Designing a nanobody against a cold-shock protein

How does a binder cover exposed aromatic rings when charged side chains lie all around them? This site on a cold-shock protein sets phenylalanines on β-strands among lysines and aspartates. The rings offer nonpolar surface, while the charges are costly to bury without a partner.

Target sequence: MANGTVKFFNQDKGFGFITPDDGGQDVFVHVSAVQGSTPLRDGQKVSYDLGQDRKTGKSKAENVRAI

Starting nanobody: QVQLVESGGGLVQPGGSLRLSCAASGSFSEYADHGWYRQAPGKQRELVAHISSLGIIKYADSVKGRFTISRDNAKNTVYLQMNSLKPEDTAVYYCNEKDYSELSSAEEEKKYEGSWGQGTQVTVSS

Co-folded model of the target and the binder:
């Protein structure tokens, strides 16, 4: 479980990036990983689990929730 | 990088039909958008049909009602069914994949072109 802030979220393309609170590299987020029905917006504070994209091996956010 | 190979182009009479295929070298990402673009001689490349990672489909006005995009994730292939073809549809048709999970930062998105195939020629002529 990690906390961060949405850096940007592109509603039309369904993806964005989260800036981690601890200052690490930005984390990819897809709309399919967002819990609940509330859309993510730039500057939204979130909690998330850190996962890995099976195809690319890159970090991605999972179970993303507005806080 | 995924490699994309288009096929199904050719010469067809006005009113005819063709089905284009775009096969990927690997599995489609669940986060990828796919599109068909075309470029006629002396013109800029233009969008023909687009299918998003969420399944949202968009067509250029000039092809609505005549062309259908579809995607078969089991075969890692995107299709363009082209019906009622007209001479103005003559162009090289290109497949594009944009997998946004390949990006490492927001700044990369602005420059991201994705992967393109080499193109397949469609010629509509009597």
């Amino acid at each position: 479980m990690a906390n961060g802030t949405v850096k940007f979220f592109n509603q039309d393309k369904g993806f964005g990036f989260i800036t981690p609170d601890d200052g690490g590299q930005d984390v990819f987020v897809h709309v399919s990983a967002v819990q609940g029905s509330t859309p993510l917006r730039d500057g939204q504070k979130v909690s998330y689990d850190l996962g890995q994209d099976r195809k690319t091996g890159k970090s991605k956010a999972e179970n993303v929730r507005a806080i | 990088q995924v490699q994309l190979v288009e096929s199904g182009g050719g010469l067809v009479q006005p009113g005819g039909s063709l089905r284009l295929s775009c096969a990927a070298s690997g599995s489609f990402s669940e986060y990828a958008d796919h599109g068909w673009y075309r470029q006629a001689p002396g013109k800029q490349r233009e969008l023909v049909a687009h299918i998003s990672s969420l399944g949202i489909i968009k067509y250029a006005d000039s092809v609505k009602g005549r062309f259908t995009i579809s995607r078969d994730n089991a075969k890692n292939t995107v299709y363009l069914q082209m019906n009622s073809l007209k001479p103005e549809d003559t162009a090289v048709y290109y497949c594009n994949e944009k997998d946004y999970s390949e990006l490492s930062s927001a700044e990369e998105e602005k420059k991201y072109e994705g992967s393109w195939g080499q193109g397949t020629q469609v010629t509509v002529s009597s």

Residues are numbered sequentially along each chain, not by an antibody scheme. Every structure and outcome here is a model's prediction, untested by experiment. Each round mutates the parent, meaning the best design so far.

Round 1. What happens when the binder's CDR3 takes two valines, S105→V and A106→V? Prediction: binding is essentially unchanged, and the parent stays. Position 105 gives up a glancing contact with target F17, while V106 rests on target F8 just as alanine does. Binder E109 gains a hydrogen bond to target N10, without evident benefit.

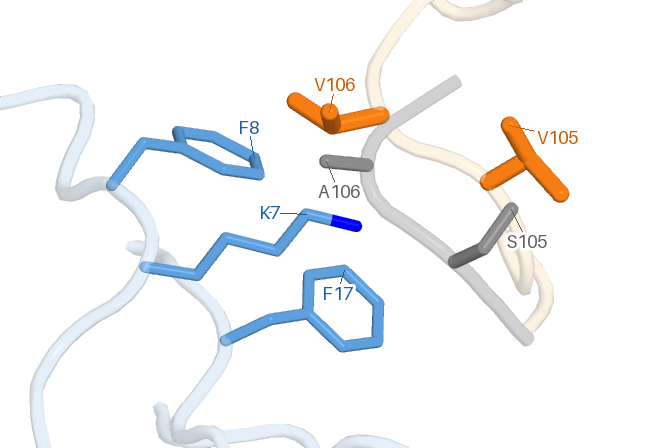
S105→V and A106→V near target K7, F8 and F17, with old side chains gray, new ones orange and target residues blue. Here and below, any dashes link polar atoms that lie close in one sampled model; some don't hold up in repeat predictions, and the text doesn't count them.

Round 2. How does CDR3 respond to D99→G, Y100→G and S101→L? Prediction: the mutations destabilize the complex and are dropped. In the parent, D99 grazes target K55 and T56, Y100 lies against target K13 and F15, and S101 meets target F28 and hydrogen-bonds to target D53. The mutant cannot be placed reliably, so its contacts are unknown. Two glycines may cost packing and loosen the loop.

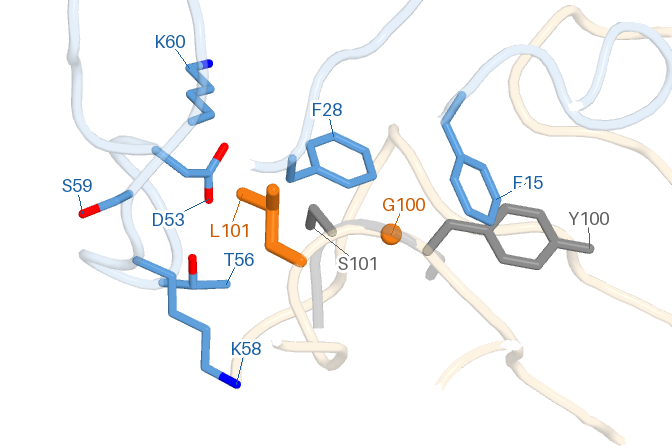
Y100→G and S101→L, with target residues including F15, F28 and D53.

Round 3. Does a charge reversal in CDR3, E102→R, matter? Prediction: the effect is neutral, so the parent remains. Glutamate 102 has a backbone hydrogen bond to target K58, whereas arginine only skims target T56 and K58. Charge here seems to count for little.

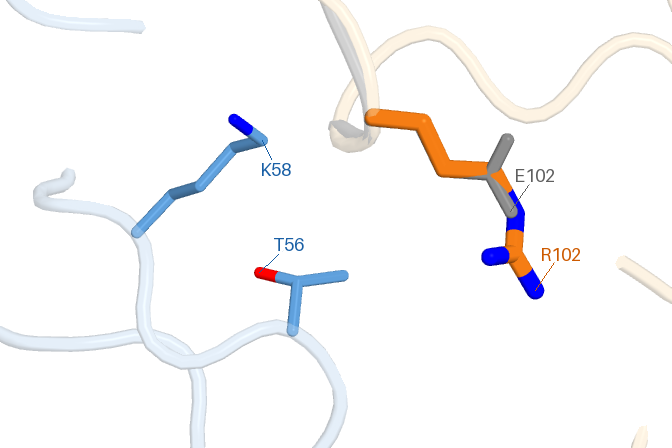
E102→R beside target T56 and K58.

Round 4. What of Y31→T in CDR1, with S104→L and A106→L in CDR3? Prediction: binding holds level, and none is kept. Threonine retains tyrosine's contacts with target F28 and H30 but lacks its hydrogen bond to target K60. Position 104 loses its bond to target K58, L106 stays on target F8, and binder L103 leaves target F17. Binder S27 gains packing against target K55, but the contacts do not clearly explain why the losses are tolerated.

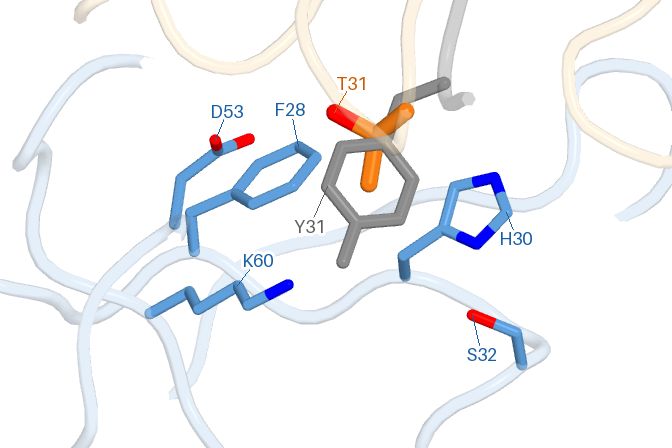
Y31→T, with target residues including F28, H30 and K60.

Round 5. What do the larger side chains of S101→M and E107→W do? Prediction: the complex is about as stable as before, and the parent stands. Methionine keeps target F28, exchanges a hydrogen bond to target D53 for packing, and adds packing and a backbone hydrogen bond with target K58. Tryptophan forfeits the salt bridge to target K7 and finds no steady partner. Gains and losses may cancel.

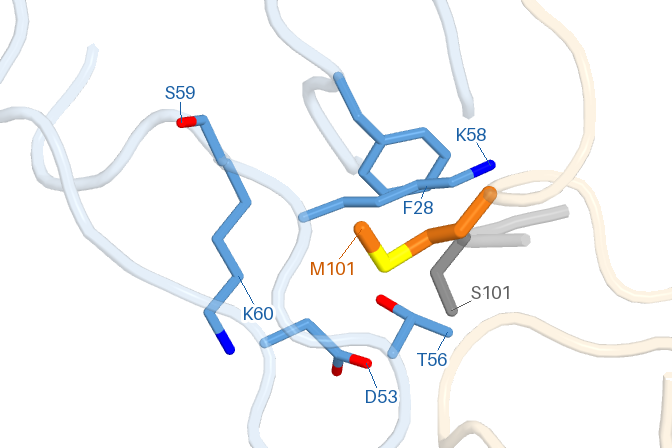
S101→M, with target residues including F28, D53 and K58.

Round 6. What follows from L54→I in CDR2 and A106→P in CDR3? Prediction: the pair boosts binding and is carried forward. Residue 54 shifts from target V31 to G14. Nearby, binder S53 gains a hydrogen bond to the backbone of target K13, and binder K58 forms a salt bridge with target D12. Proline spans target K7, F8 and F17, where alanine reaches only F8, and its ring may also stiffen CDR3. Either mutation could be responsible.

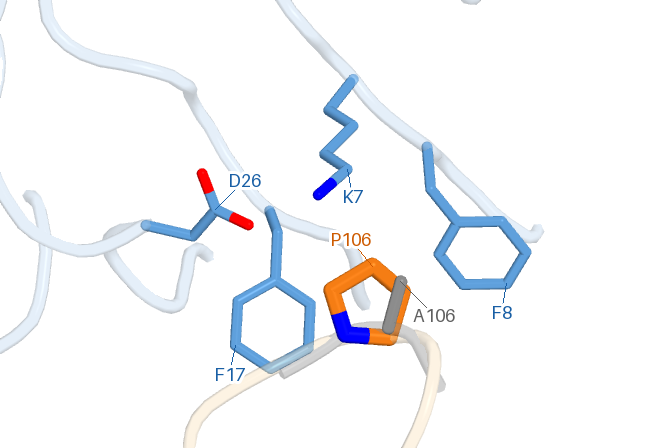
A106→P with target K7, F8, F17 and D26.

Round 7. What if I54→K adds a charge while E109→N removes one? Prediction: the effect is negative, and the parent is retained. The mutations replace an isoleucine lying on target G14 and a glutamate that pairs with target K13 and touches target F15. Disrupting these contacts is a plausible cause, but the new binding geometry is too uncertain to tell.

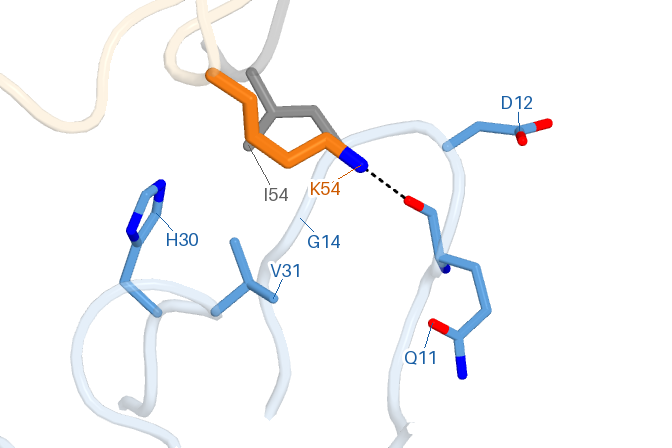
I54→K, with target residues including D12, G14 and V31.

Round 8. How do S101→L, E102→M and E109→Y fare together in CDR3? Prediction: they stabilize the complex, giving a new parent. Leucine extends from target F28 to D53 and K58, and methionine turns a faint contact with target K58 into packing. Tyrosine gives up the salt bridge to target K13, but lies against target F8, K13 and F15 and hydrogen-bonds to target N10. Binder D33 now pairs with that lysine, and binder P106 reaches target D26, though binder S104 loses its bond to target K58. Broader packing probably explains the joint gain.

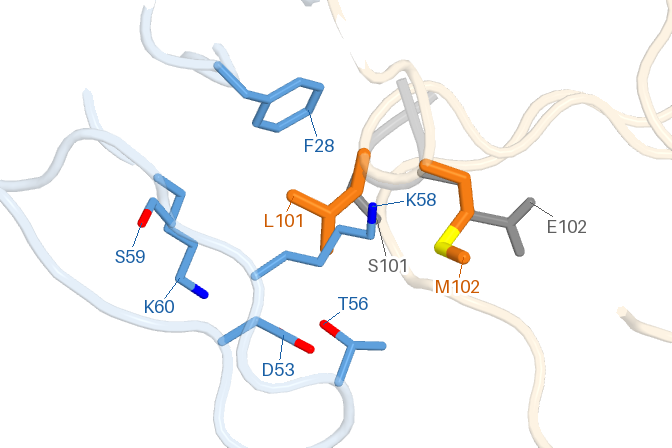
S101→L and E102→M, with target residues including F28, D53 and K58.

Round 9. Does moving a methyl branch, I54→L, make a difference? Prediction: it diminishes binding, so isoleucine stays. Leucine leaves target D12 and G14 for V31. Binder S52 and S53 lose their hydrogen bonds to the backbone of target D12 and K13, and binder K58 loses its salt bridge to target D12. Isoleucine's shape appears better suited to this target loop.

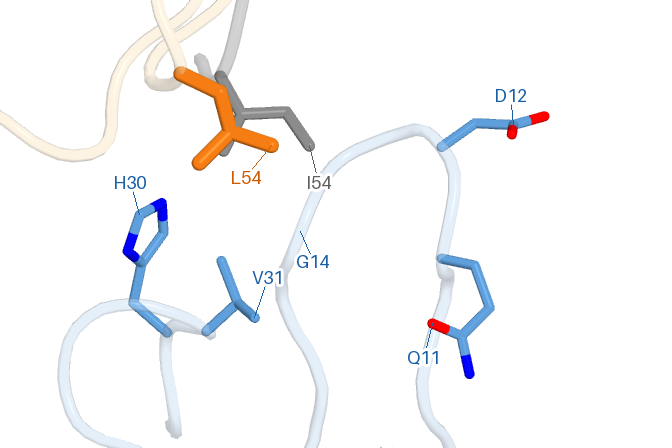
I54→L with target Q11, D12, G14, H30 and V31.

Round 10. What comes of shrinking a CDR2 side chain, H50→S? Prediction: the mutation is favorable and joins the parent. Histidine only brushes target K13, and serine has no lasting contact with the target, so the contacts leave this gain unexplained.

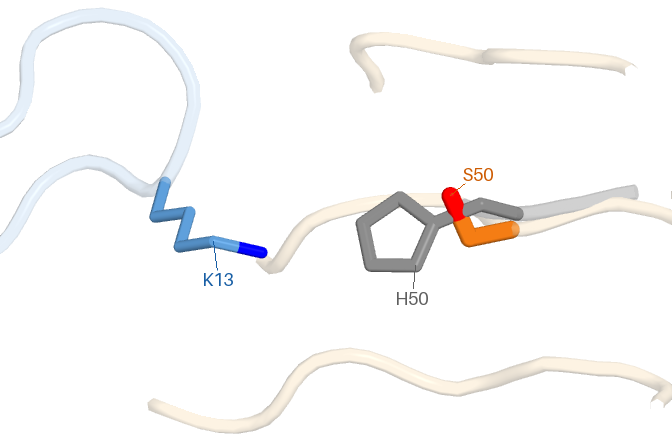
H50→S near target K13.

Round 11. With serine now at binder position 50, how does I54→L fare? Prediction: it destabilizes the complex and is discarded. Leucine keeps target G14 this time but trades target D12 for V31. The neighboring polar bonds survive, which suggests that the shift away from D12 has a cost of its own.

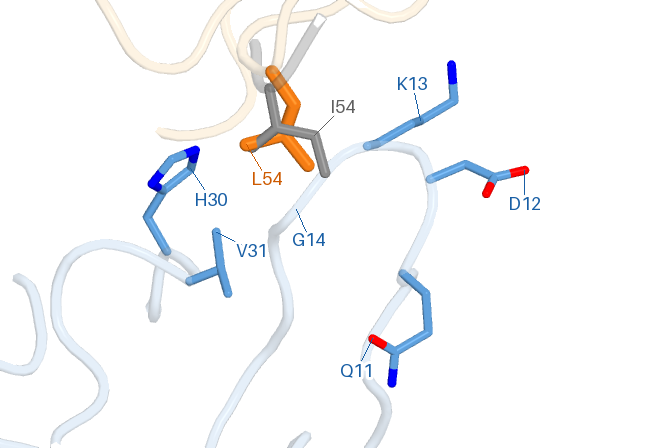
I54→L, with target residues including D12, K13, G14 and V31.

Round 12. What about F28→L in the binder's CDR1? Prediction: the effect is positive, and this becomes the parent. Both side chains make only marginal contact with target K55. Binder D33 gains packing against target K13, so the benefit may come indirectly, from the way CDR1 settles.

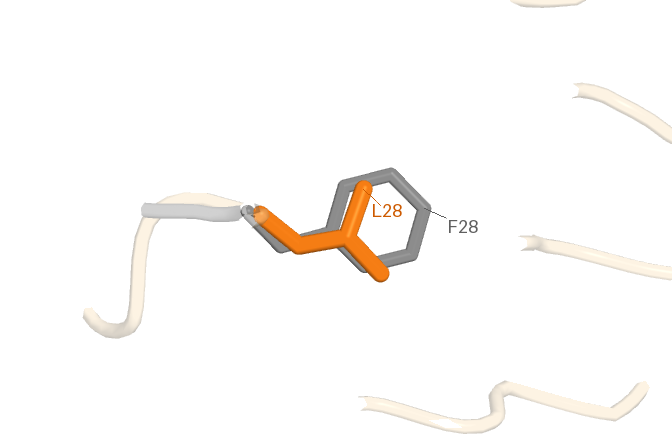
The binder's F28→L, with no target residue close enough to be drawn.

Round 13. How does an aromatic ring in CDR3, L103→F, suit the target's phenylalanines? Prediction: binding is greatly diminished, and leucine is kept. Leucine bridges target F15 and F17, while phenylalanine meets only F15. Binder P106 also loses target K7, F17 and D26. The larger ring probably displaces this stretch of CDR3, and new packing elsewhere, on target K13 and F28, does not compensate.

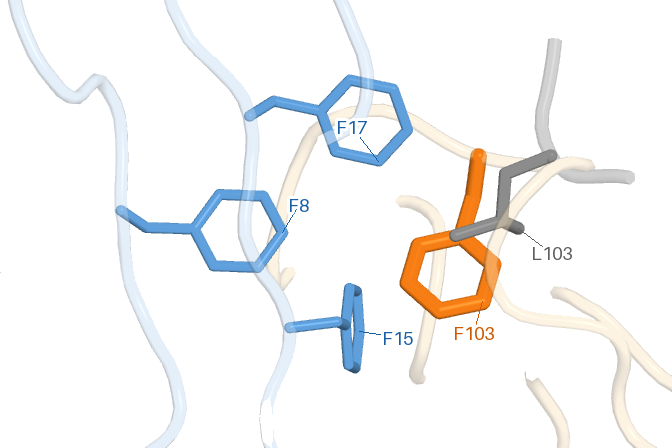
L103→F with target F8, F15 and F17.

Round 14. Where do S53→H in CDR2 and P106→I in CDR3 lead? Prediction: the pair is strongly unfavorable, and neither is adopted. Histidine preserves serine's hydrogen bonds to target H30 and the K13 backbone, adding packing on H30. Isoleucine holds target F8 but lacks proline's reach to target K7, F17 and D26. That points toward position 106, although binder S27, D33 and S52 also lose contacts and histidine may share the blame.

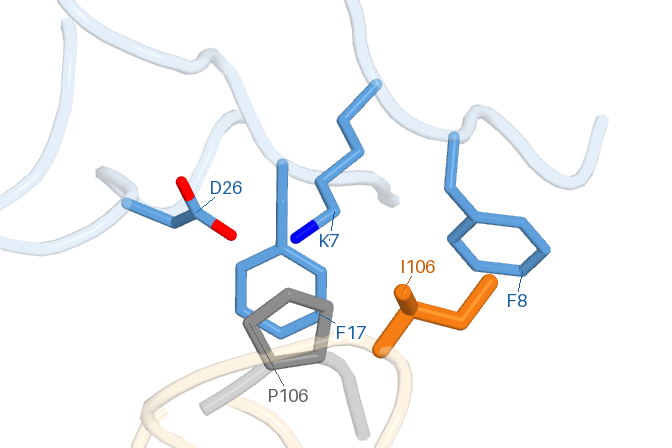
P106→I with target K7, F8, F17 and D26.

Round 15. Now that the binder carries L28, what does I54→L do? Prediction: its effect is negative, leaving the parent in place. Leucine again touches target G14 and V31 instead of D12 and G14, reinforcing the inference that branch position matters here.

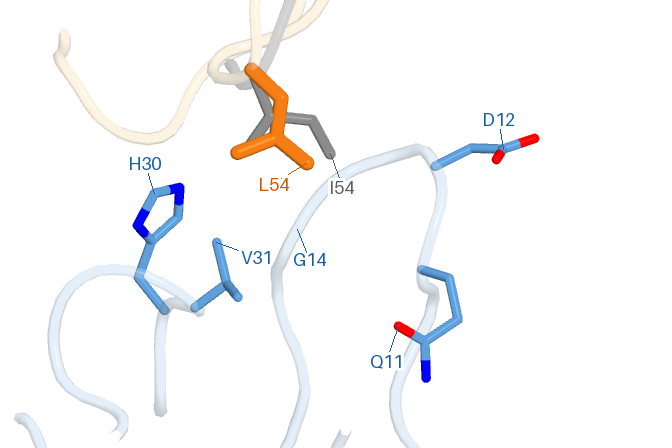
I54→L, with target residues including D12, G14, H30 and V31.

Round 16. What happens when L101→S restores the starting residue? Prediction: the reversal diminishes binding and is not kept. Serine still touches target F28 but cannot match leucine's packing against target D53 and K58. This single mutation supports a contribution from leucine in round 8, probably through its greater reach.

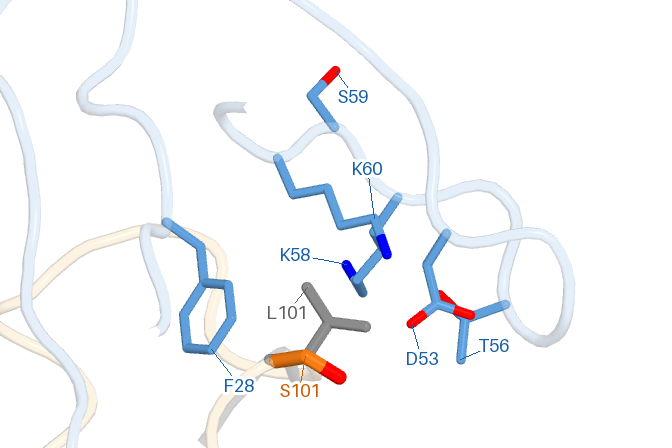
L101→S, with target residues including F28, D53 and K58.

Round 17. How does CDR1 take Y31→V? Prediction: the complex is severely destabilized, so tyrosine remains. Valine keeps target F28 and H30 but loses the hydrogen bond to target K60, and binder L103 comes off target F15. Threonine also lacks that bond in the neutral round 4, so the bond alone is an unlikely explanation. The different parent, the accompanying mutations there or the lost F15 contact may matter.

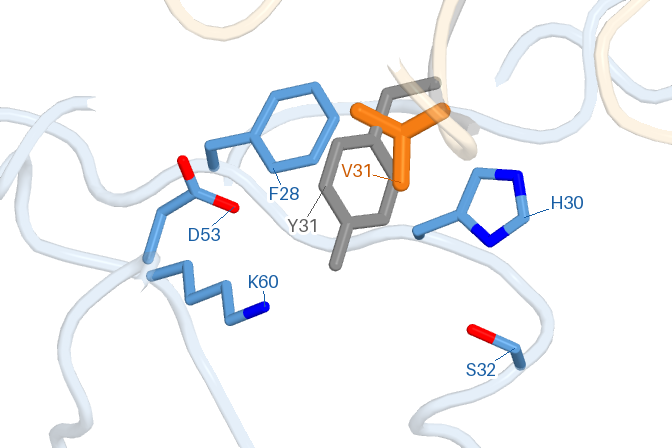
Y31→V, with target residues including F28, H30 and K60.

Round 18. What results from I56→H in CDR2 with Y100→L in CDR3? Prediction: the effect is strongly negative, and the parent is unchanged. Position 56 swaps packing on target D12 for a hydrogen bond to its backbone. Position 100 keeps target F15 but moves from target K13 to F28. Binder S52 and I54 lose contacts with target D12, and binder D33 loses packing on target K13. Despite new CDR1 contacts with target K55 and K60, the pair seems to loosen the hold on the D12–K13 loop.

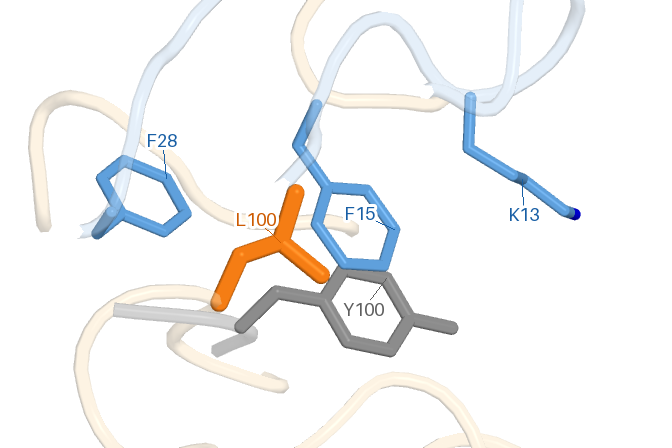
Y100→L with target K13, F15 and F28.

The best design is the parent made in round 12, which carries F28→L, H50→S, L54→I, S101→L, E102→M, A106→P and E109→Y. It is predicted to bind far better than the starting nanobody, and its interface is modelled with confidence.

Final sequence: QVQLVESGGGLVQPGGSLRLSCAASGSLSEYADHGWYRQAPGKQRELVASISSIGIIKYADSVKGRFTISRDNAKNTVYLQMNSLKPEDTAVYYCNEKDYLMLSSPEEYKKYEGSWGQGTQVTVSS

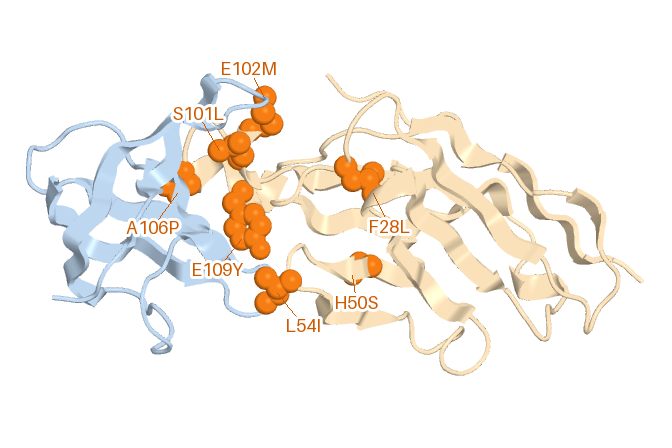
The whole final complex, with the target pale blue, the binder pale orange and side chains that differ from the start as orange spheres.

What, then, does this target want? On its aromatic face, the predictions favor nonpolar side chains of fitting shape: binder L103 across target F15 and F17, L101 reaching target F28, D53 and K58, and Y31 against target F28 and H30. Binder P106 and Y109 cover target F8 and its neighbors, and M102 lies on target K58, though these three are supported only in combination with other mutations.

At the target's D12–G14 loop, the predictions favor isoleucine at binder position 54, accompanied by hydrogen bonds from binder S52 and S53 and packing from binder I56 and Y100. The charges there have partners, with binder K58 meeting target D12 and binder D33 meeting target K13. At the margins, the binder's smaller S50 and L28 are favored for less clear reasons.

The predictions argue against leucine at binder position 54, phenylalanine at 103, valine at 31 and serine at 101. They also disfavor the tested combinations that put glycines in CDR3, introduce lysine at 54, or replace the binder's Y100 or P106.